The target was the eukaryotic molybdopterin synthase sulfur carrier subunit: MQIKVLYFAKSREVAGVNEQTFELGDGAHTEDLLAQIIAAHPALDSVMKTCVFALNQEYVRPQDKEALKDGDEVAIIPPLSGG

The starting antibody Fv, numbered sequentially along each chain, was: VH: EVQLVQSGAEVKKPGASVKVSCKASGYSSTEDHAYWVRQAPGQGLEWIGEIFLYMGAKNFNEKFKSRATLTVDTSTSTAYLELSSLRSEDTAVYYCARVDDHIYWGQGTLVTVSS VL: DIQMTQSPSSLSASVGDRVTITCKASQNILNELAWFQQKPGKAPKGLIRSASILYSGVPSRFSGSGSGTDFTLTISSLQPEDFATYYCQQLYYRQPTFGQGTKVEIK

Predicted structure:
């Protein structure tokens, strides 16, 4: 499946791009996507510890293990606690 | 200096709605969250929900999800909380916060619901 | 929902005292815990994020520690402006929850 990732704020600065498409296997979930993001952008590892995903205009955490489907868009938004 | 200014106190009857505004001044950004909390008299803090201003992604406390609406006006850097079907237990001070690399709080808005 | 339990519910202390407040989570929240200070009639003020990181402008007498389920806020030398109610909040799960608060009163 193909997942489109949108980067915002610190994650955009560190990734150096506004968006990126990832290829994941069938049945992948939000933690699998996080692993792919960090593999592509190792410098994001520390930033992603506190960032939130927006999937279908809802906040989710990667650890919620929300299922993904082909064509989903996931935004990486700043942390809820700041910083 | 960033400041959050909330709308004034409201007195409502059961069954009515209230809309609280929270305007940021000093500078504005749309890549941040607006965060809503309330506090009933003599009670602790209760999280209501949040919205990411840039794209309107939302997260609600399930307790409020059917009655709460979160909106933004990015041109005025203002977030809104609307709570419908008010009950006496909704009497509280409602606080907004804006969260980026800092956390900024509004002064609070007292909403009183009485028959 | 994740229950956050603070101890003690209230305490009395004198200026200069070391004050320790604990917060227990009903499930593992890693280090995703924040501490807030609130004075009567005022909005909350952020003190600590990620269990141990001070927000900008917070005095160094405040410190946080812990991970998993057990967390501590410490005030190394209590000042007159520190008499307030303190709340913890978990931010690890989708439904953030606050502790019930700890009131720090003048002795």
């Amino acid at each position: 499946m193909q997942i489109k990732v949108l980067y915002f704020a610190k994650s955009r600065e560190v990734a150096g791009v506004n968006e990126q498409t990832f290829e994941l296997g069938d049945g992948a979930h939000t933690e699998d996507l996080l692993a792919q993001i960090i593999a592509a952008h190792p410098a994001l590892d520390s930033v992603m510890k506190t960032c939130v995903f927006a999937l279908n205009q809802e906040y989710v955490r990667p650890q919620d293990k929300e299922a993904l489907k082909d064509g989903d868009e996931v935004a990486i938004i700043p942390p809820l606690s700041g910083g | 200096e960033v400041q959050l200014v909330q709308s004034g106190a409201e007195v409502k009857k059961p069954g009515a709605s209230v809309k609280v505004s929270c305007k940021a001044s000093g500078y504005s950004s749309t890549e941040d969250h607006a965060y809503w909390v309330r506090q009933a008299p003599g009670q602790g803090l209760e999280w209501i929900g949040e919205i990411f201003l840039y794209m309107g992604a939302k997260n609600f406390n399930e307790k409020f999800k059917s009655r709460a609406t979160l909106t933004v006006d990015t041109s005025t850097s203002t977030a809104y909380l609307e709570l419908s079907s008010l009950r006496s237990e909704d009497t509280a001070v409602y606080y907004c916060a804006r969260v980026d690399d800092h956390i900024y709080w509004g002064q609070g808005t007292l909403v009183t619901v009485s028959s | 929902d994740i229950q956050m339990t603070q101890s003690p519910s209230s305490l009395s202390a004198s200026v200069g005292d070391r004050v320790t407040i604990t917060c227990k989570a009903s499930q593992n929240i890693l280090n995703e815990l924040a501490w807030f200070q609130q004075k009567p009639g005022k909005a909350p003020k952020g003190l600590i994020r990620s269990a141990s990181i001070l927000y900008s402008g917070v005095p160094s007498r405040f410190s946080g520690s812990g991970s998993g389920t057990d967390f501590t806020l410490t005030i190394s030398s209590l000042q007159p402006e520190d008499f307030a109610t303190y709340y913890c909040q978990q931010l690890y799960y989708r439904q953030p929850t606050f502790g019930q608060g700890t009131k720090v009163e003048i002795k």

All structures and outcomes below are model predictions, and none was checked by experiment.

## Step 1: heavy-chain 54

The replacement Y54A in heavy-chain CDR-H2 ranked higher than the starting design and became the template. Alanine kept the contact that tyrosine had made with target F8, so the large ring seemed unnecessary. Heavy-chain M55 now also reached F8, heavy-chain Y35 met target L80, and light-chain E32 hydrogen-bonded to target S81. Heavy-chain F52 lost its contacts with target Y59. Removing bulk may have let the loop settle differently around F8.

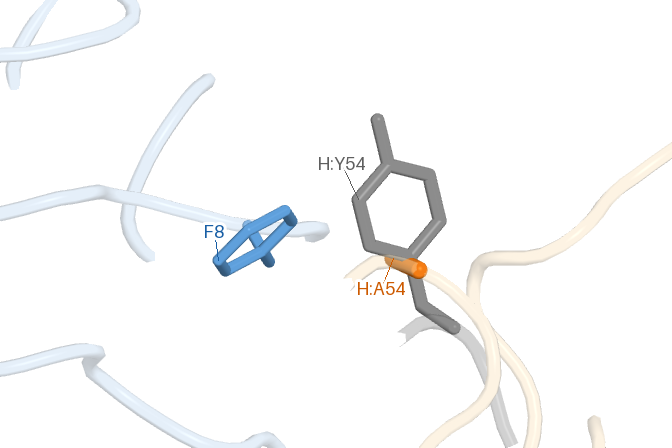
Heavy-chain Y54A beside target F8, with the old side chain in gray, the new one in orange and target residues in blue. Only one of the repeated predictions is pictured each time, with dashes for its possible hydrogen bonds; the description keeps to bonds found in a majority of the models.

## Step 2: heavy-chain 55 and 58

Heavy-chain M55E and K58S, both in CDR-H2, left the ranking essentially unchanged, and the template was kept. Like methionine, glutamate lay against target F8 and A75 and made a backbone hydrogen bond to target Q57. Serine lost the backbone pairing that lysine had with Q57, while heavy-chain E50 gained a hydrogen bond to target Y59. These changes may have offset each other.

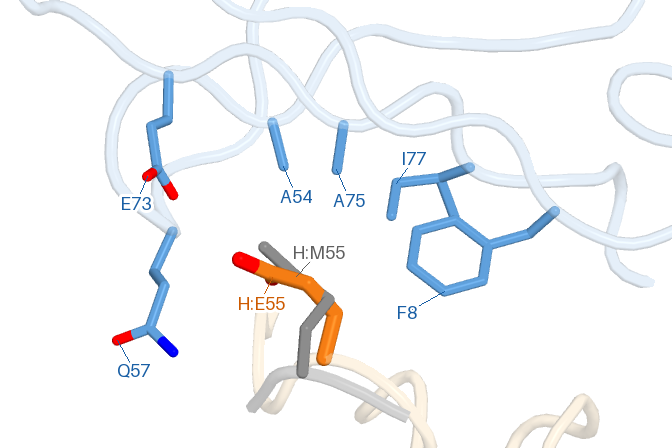
Heavy-chain M55E near target F8, Q57 and A75.

## Step 3: heavy-chain 99, light-chain 95

Heavy-chain V99D with light-chain Q95L was predicted to stabilize the complex, and both were carried forward. In CDR-H3, valine had only grazed target L80. Aspartate rested against L80 and S81 and hydrogen-bonded to the S81 side chain and the backbone of S81 and G82. A short carboxylate suits this C-terminal tail, which offers a hydroxyl and exposed amides. Light-chain 95 made no lasting target contact in either form, so aspartate was the likelier contributor, although it was not tried alone.

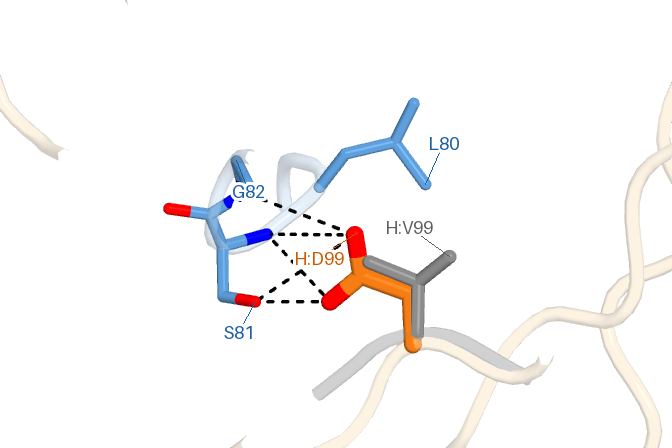
Heavy-chain V99D beside target L80, S81 and G82.

## Step 4: heavy-chain 31 and 52

With heavy-chain E31D and F52W, the design ranked far lower than the template. In CDR-H1, the shorter aspartate kept the salt bridge to target R12 and the hydrogen bond to the target A9 backbone, but no longer reached target F8. Tryptophan retained target I77 and P78 and bonded to target Y59, yet it too left F8, as did heavy-chain A54. Heavy-chain H33 also lost its bond to the P78 backbone. Uncovering F8 was a plausible cost, shared in unknown proportion between the replacements.

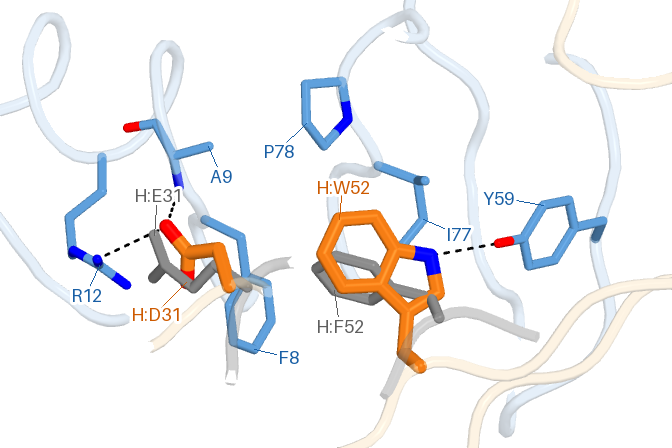
Heavy-chain F52W and E31D with target F8, A9, R12, Y59, I77 and P78.

## Step 5: heavy-chain 59, light-chain 34 and 96

Heavy-chain N59E, combined with light-chain A34D and P96A, was expected to reduce affinity and was dropped. Glutamate stayed against target Y59, as asparagine had. Light-chain 34 lost its contact with target G82, and light-chain 96 largely withdrew from target L80. Heavy-chain D99 also lost hydrogen bonds to target S81 and G82, so another carboxylate near the tail may have disturbed that polar network.

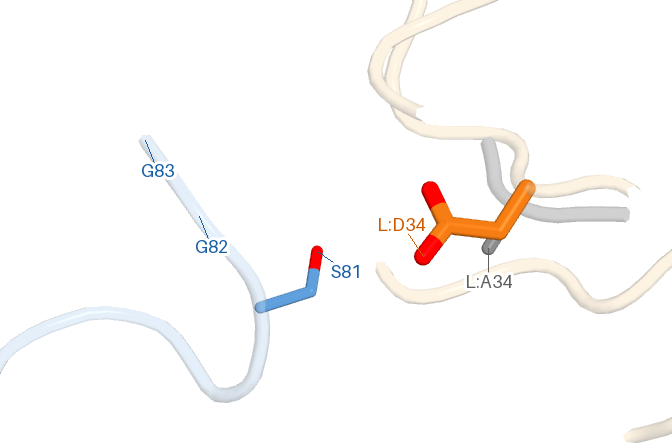
Light-chain A34D near target S81, G82 and G83.

## Step 6: heavy-chain 52, 56 and 100

Heavy-chain F52L, G56M and D100G together underperformed the template by a wide margin in silico. Phenylalanine had covered target F8, I77 and P78, whereas leucine only brushed I77 and Y59. Methionine added no real contact, and glycine at 100 kept the backbone bond to target S81. Heavy-chain E31 and H33 lost their bonds to the target backbone. The missing ring was the most visible suspect, though exchanging glycines could also have reshaped the loops.

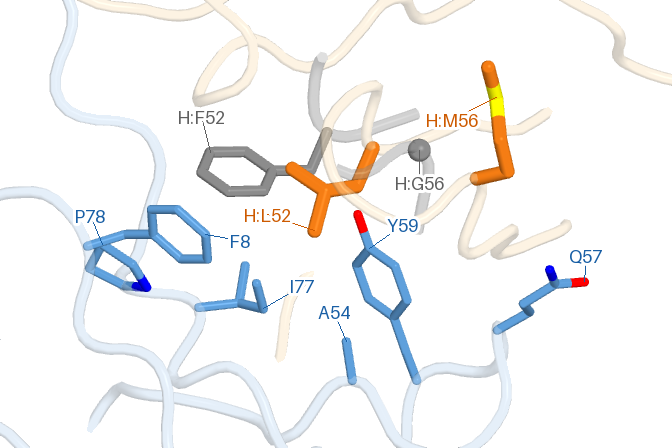
Heavy-chain F52L and G56M near target F8, Q57, Y59, I77 and P78.

## Step 7: heavy-chain 33

On its own, heavy-chain H33L in CDR-H1 was inferior by the score. Histidine had hydrogen-bonded to the backbone of target P78 and leaned against target L80. Leucine, whose side chain cannot donate a hydrogen bond, made only glancing contacts. New light-chain contacts around target T50 did not compensate. Despite its hydrophobic surroundings, this position appeared to need a polar partner for the target's carbonyl.

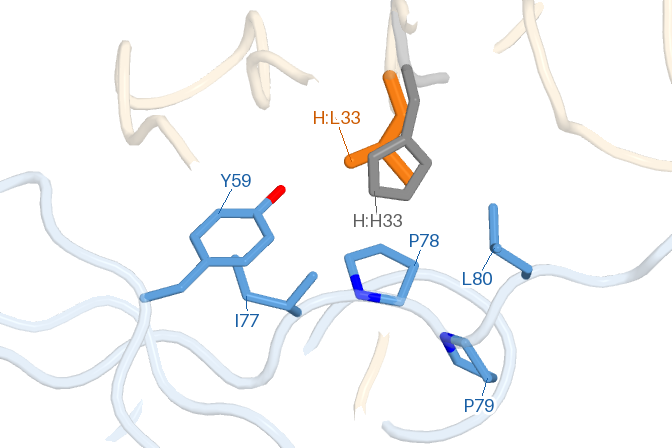
Heavy-chain H33L among target Y59, I77, P78, P79 and L80.

## Step 8: heavy-chain 53, light-chain 32 and 33

Heavy-chain L53V plus light-chain E32L and L33F outperformed the template in silico and took its place. In CDR-L1, glutamate had only skimmed target T50 and L80, while leucine lay against target G83. The other replaced residues had little or no target contact.

The tail changed partners, losing some heavy-chain contacts while target G82 and S81 gained hydrogen bonds to light-chain S50 and Y55, respectively. Light-chain R94 also bonded to the backbone of target Y59. Closer engagement by the light chain may explain the gain, but no single replacement could be credited.

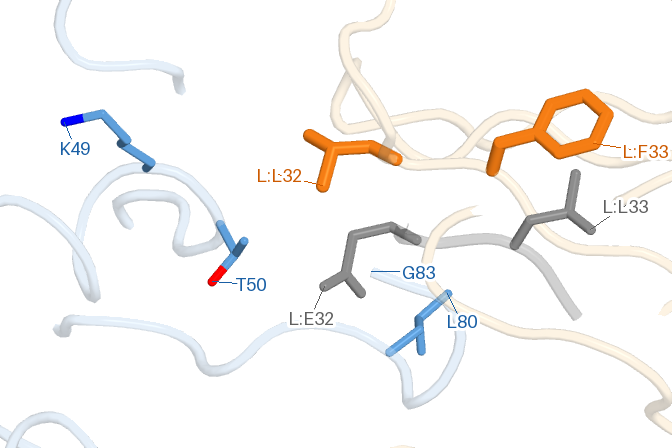
Light-chain E32L and L33F near target K49, T50, L80 and G83.

## Step 9: heavy-chain 35, light-chain 92 and 93

The combination of heavy-chain Y35T with light-chain Y92F and Y93I was predicted to destabilize the complex and was not kept. Threonine still met target L80. In CDR-L3, position 92 lost its faint contact with target R61, while isoleucine kept R61 and added target V52. The cost may have arisen at the tail, where heavy-chain D99 lost its bond to the target S81 side chain and light-chain S50 its bond to target G82, although other tail contacts formed.

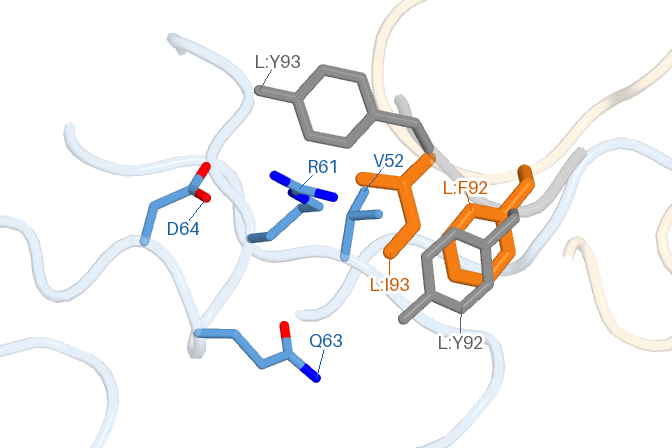
Light-chain Y93I and Y92F near target V52, R61, Q63 and D64.

## Step 10: heavy-chain 59 and 101, light-chain 32

A design carrying heavy-chain N59D and D101G and light-chain L32I ranked lower, so the template stood. Aspartate preserved the contact with target Y59, and glycine gave up only a marginal one with target S81. Isoleucine sat against target T50, whereas leucine had met target G83. Light-chain R49, S50 and L91 all lost contacts with target S81 or G82, which suggested a looser hold on the tail.

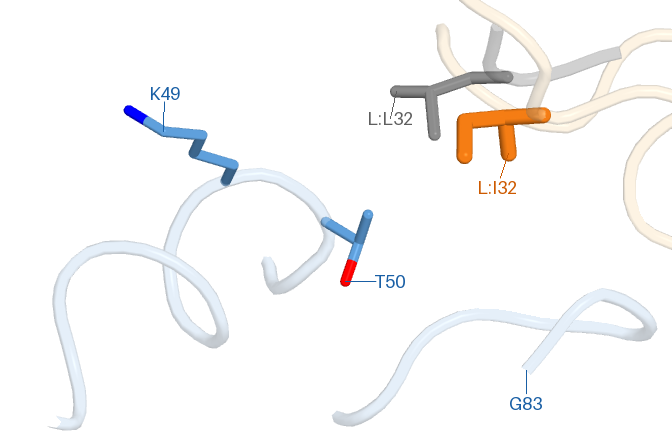
Light-chain L32I with target K49, T50 and G83.

## Step 11: heavy-chain 55

Heavy-chain M55V alone made no appreciable difference by the score and was not adopted at this step. Valine reproduced methionine's contacts with target F8 and A75 and its backbone bond to target Q57. Glutamate had done the same in step 2, so this CDR-H2 position seemed tolerant of quite different side chains.

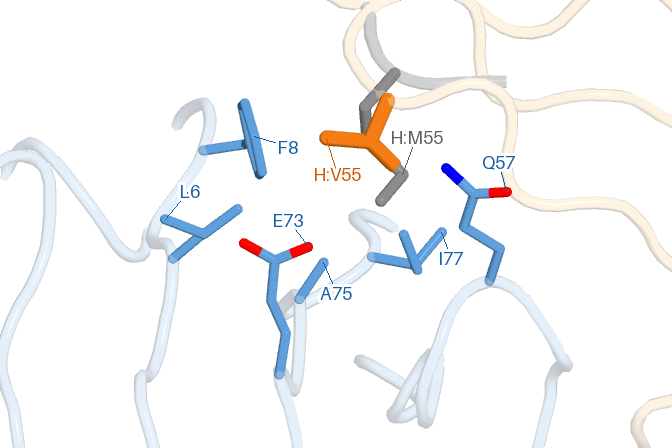
Heavy-chain M55V near target F8, Q57, A75 and I77.

## Step 12: heavy-chain 50, 101 and 103

Heavy-chain E50D, D101H and I103F were jointly expected to reduce affinity, and all were discarded. Glutamate in CDR-H2 had lain against target Y59 and hydrogen-bonded to it. Aspartate, one methylene shorter, hardly reached it. The CDR-H3 positions remained marginal to the interface, but heavy-chain D99 traded its bond to the target S81 side chain for one to the target G82 backbone. Either the lost reach or the shifted tail could have been responsible.

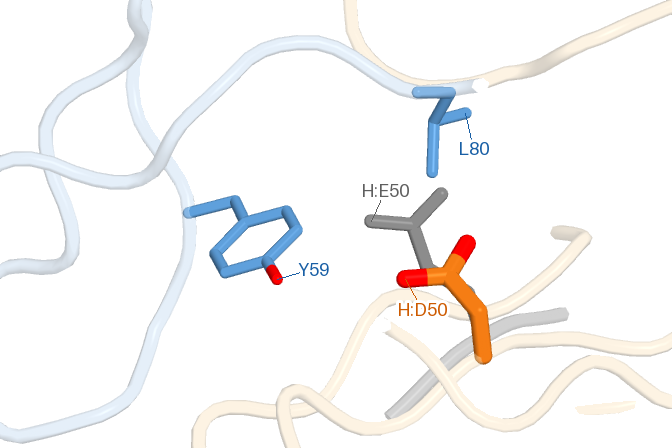
Heavy-chain E50D beside target Y59 and L80.

## Step 13: heavy-chain 55, light-chain 91 and 94

Heavy-chain M55V returned alongside light-chain L91S and R94L, and this set was expected to enhance affinity, making it the new template. Valine again matched methionine's contacts, and its neutral result in step 11 pointed to the CDR-L3 pair.

At light-chain 94, leucine gave up arginine's bond to the target Y59 backbone but spread across target V52, Y59 and R61. An uncharged side chain may fit better than arginine beside R61. Serine at 91 kept target L80 and released G82, while light-chain L32 gained contacts with target T50 and P79.

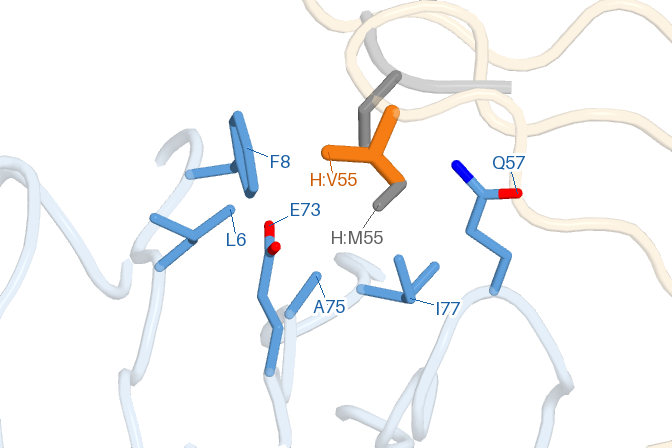
Heavy-chain M55V with target L6, F8, Q57, A75 and I77.

## Step 14: heavy-chain 31, 59 and 99

Heavy-chain E31L, N59Y and D99F were predicted to destabilize the complex severely and were rejected. Leucine still touched target F8 but forfeited the salt bridge to target R12 and the bond to the target A9 backbone. Phenylalanine stayed against target L80 and S81 without aspartate's hydrogen bonds, and light-chain R49 and Y55 also let go of S81. The new tyrosine simply kept the contact with target Y59. Nonpolar contact apparently could not make up for losing polar anchors at both sites.

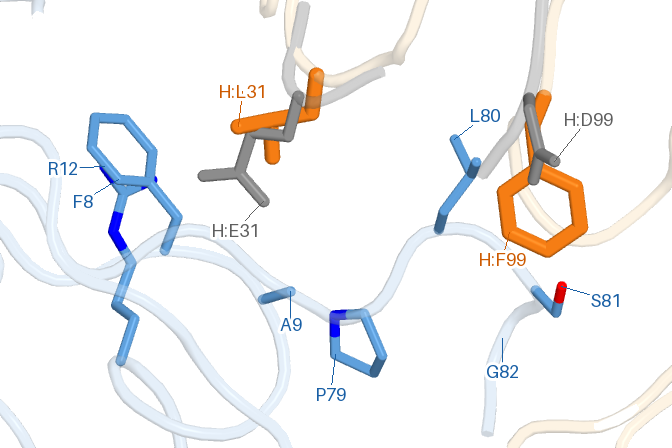
Heavy-chain D99F and E31L with target F8, A9, R12, L80 and S81.

## Step 15: heavy-chain 99, light-chain 32 and 94

Heavy-chain D99S with light-chain L32Q and L94S performed about as well as the template in silico and did not displace it. Serine at 99 exchanged aspartate's bonds to target S81 for one to the target L80 backbone. Glutamine kept target T50 but lost P79, and serine at 94 retained only target Y59. Meanwhile, heavy-chain H33 gained a bond to the P79 backbone and light-chain Y93 picked up target V52. These gains may have balanced the losses, and none of the replaced side chains appeared indispensable.

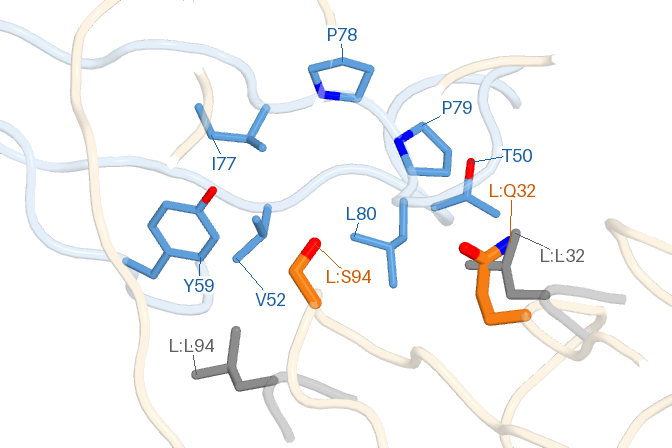
Light-chain L94S and L32Q near target T50, V52, Y59 and P79.

## Step 16: heavy-chain 57

The single replacement A57Y in heavy-chain CDR-H2 was far inferior to the template by the score. Alanine had sat against target Q57 and Y59. Tyrosine left Y59, reached target A54 and A75, and hydrogen-bonded to target E73. However, heavy-chain V55 and K58 both lost their backbone bonds to Q57, and V55 lost A75. The bulky ring probably pushed the loop away from the target, costing more than its own contacts returned.

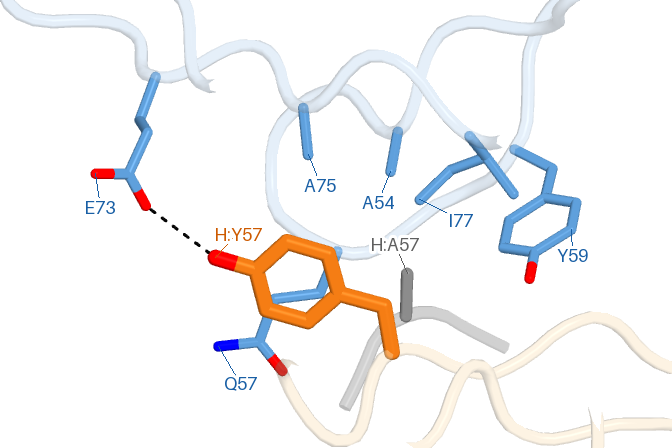
Heavy-chain A57Y among target A54, Q57, Y59, E73 and A75.

## The final design and the target's preferences

The best design was the template from step 13, which ranked far higher than the start and had a confidently predicted interface. It carried heavy-chain L53V, Y54A, M55V and V99D, and light-chain E32L, L33F, L91S, R94L and Q95L.

Its sequence was: VH: EVQLVQSGAEVKKPGASVKVSCKASGYSSTEDHAYWVRQAPGQGLEWIGEIFVAVGAKNFNEKFKSRATLTVDTSTSTAYLELSSLRSEDTAVYYCARDDDHIYWGQGTLVTVSS VL: DIQMTQSPSSLSASVGDRVTITCKASQNILNLFAWFQQKPGKAPKGLIRSASILYSGVPSRFSGSGSGTDFTLTISSLQPEDFATYYCQQSYYLLPTFGQGTKVEIK

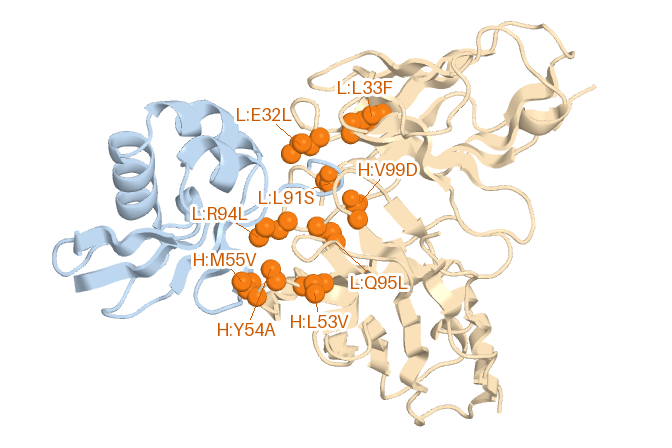
The final complex, with the target in pale blue, the binder in pale orange and side chains differing from the start as orange spheres.

The predictions favored a heavy chain that covered target F8, I77 and P78 while satisfying nearby polar groups. The clearest evidence, from single replacements, supported histidine at heavy-chain 33 for the P78 carbonyl and small residues at 54 and 57, the latter preserving backbone bonds to target Q57. Heavy-chain 55 was permissive. Combined replacements suggested keeping phenylalanine at heavy-chain 52, glutamate at 31 for target F8, A9 and R12, and glutamate at 50 for target Y59.

At the target's L80–G83 tail, the predictions favored a small hydrogen-bonding residue at heavy-chain 99, aspartate or possibly serine, with light-chain R49 and Y55 holding S81. Uncharged residues at light-chain 32 and 94 suited the surfaces around target T50 and V52, though leucine was not essential.

The changes to avoid, by these predictions, were bulk at heavy-chain 57 and leucine at 33. Less certainly, because they came in combinations, the same applied to resizing heavy-chain 52, shortening the glutamates at 31 and 50, making 31 and 99 hydrophobic, and adding an acid at light-chain 34.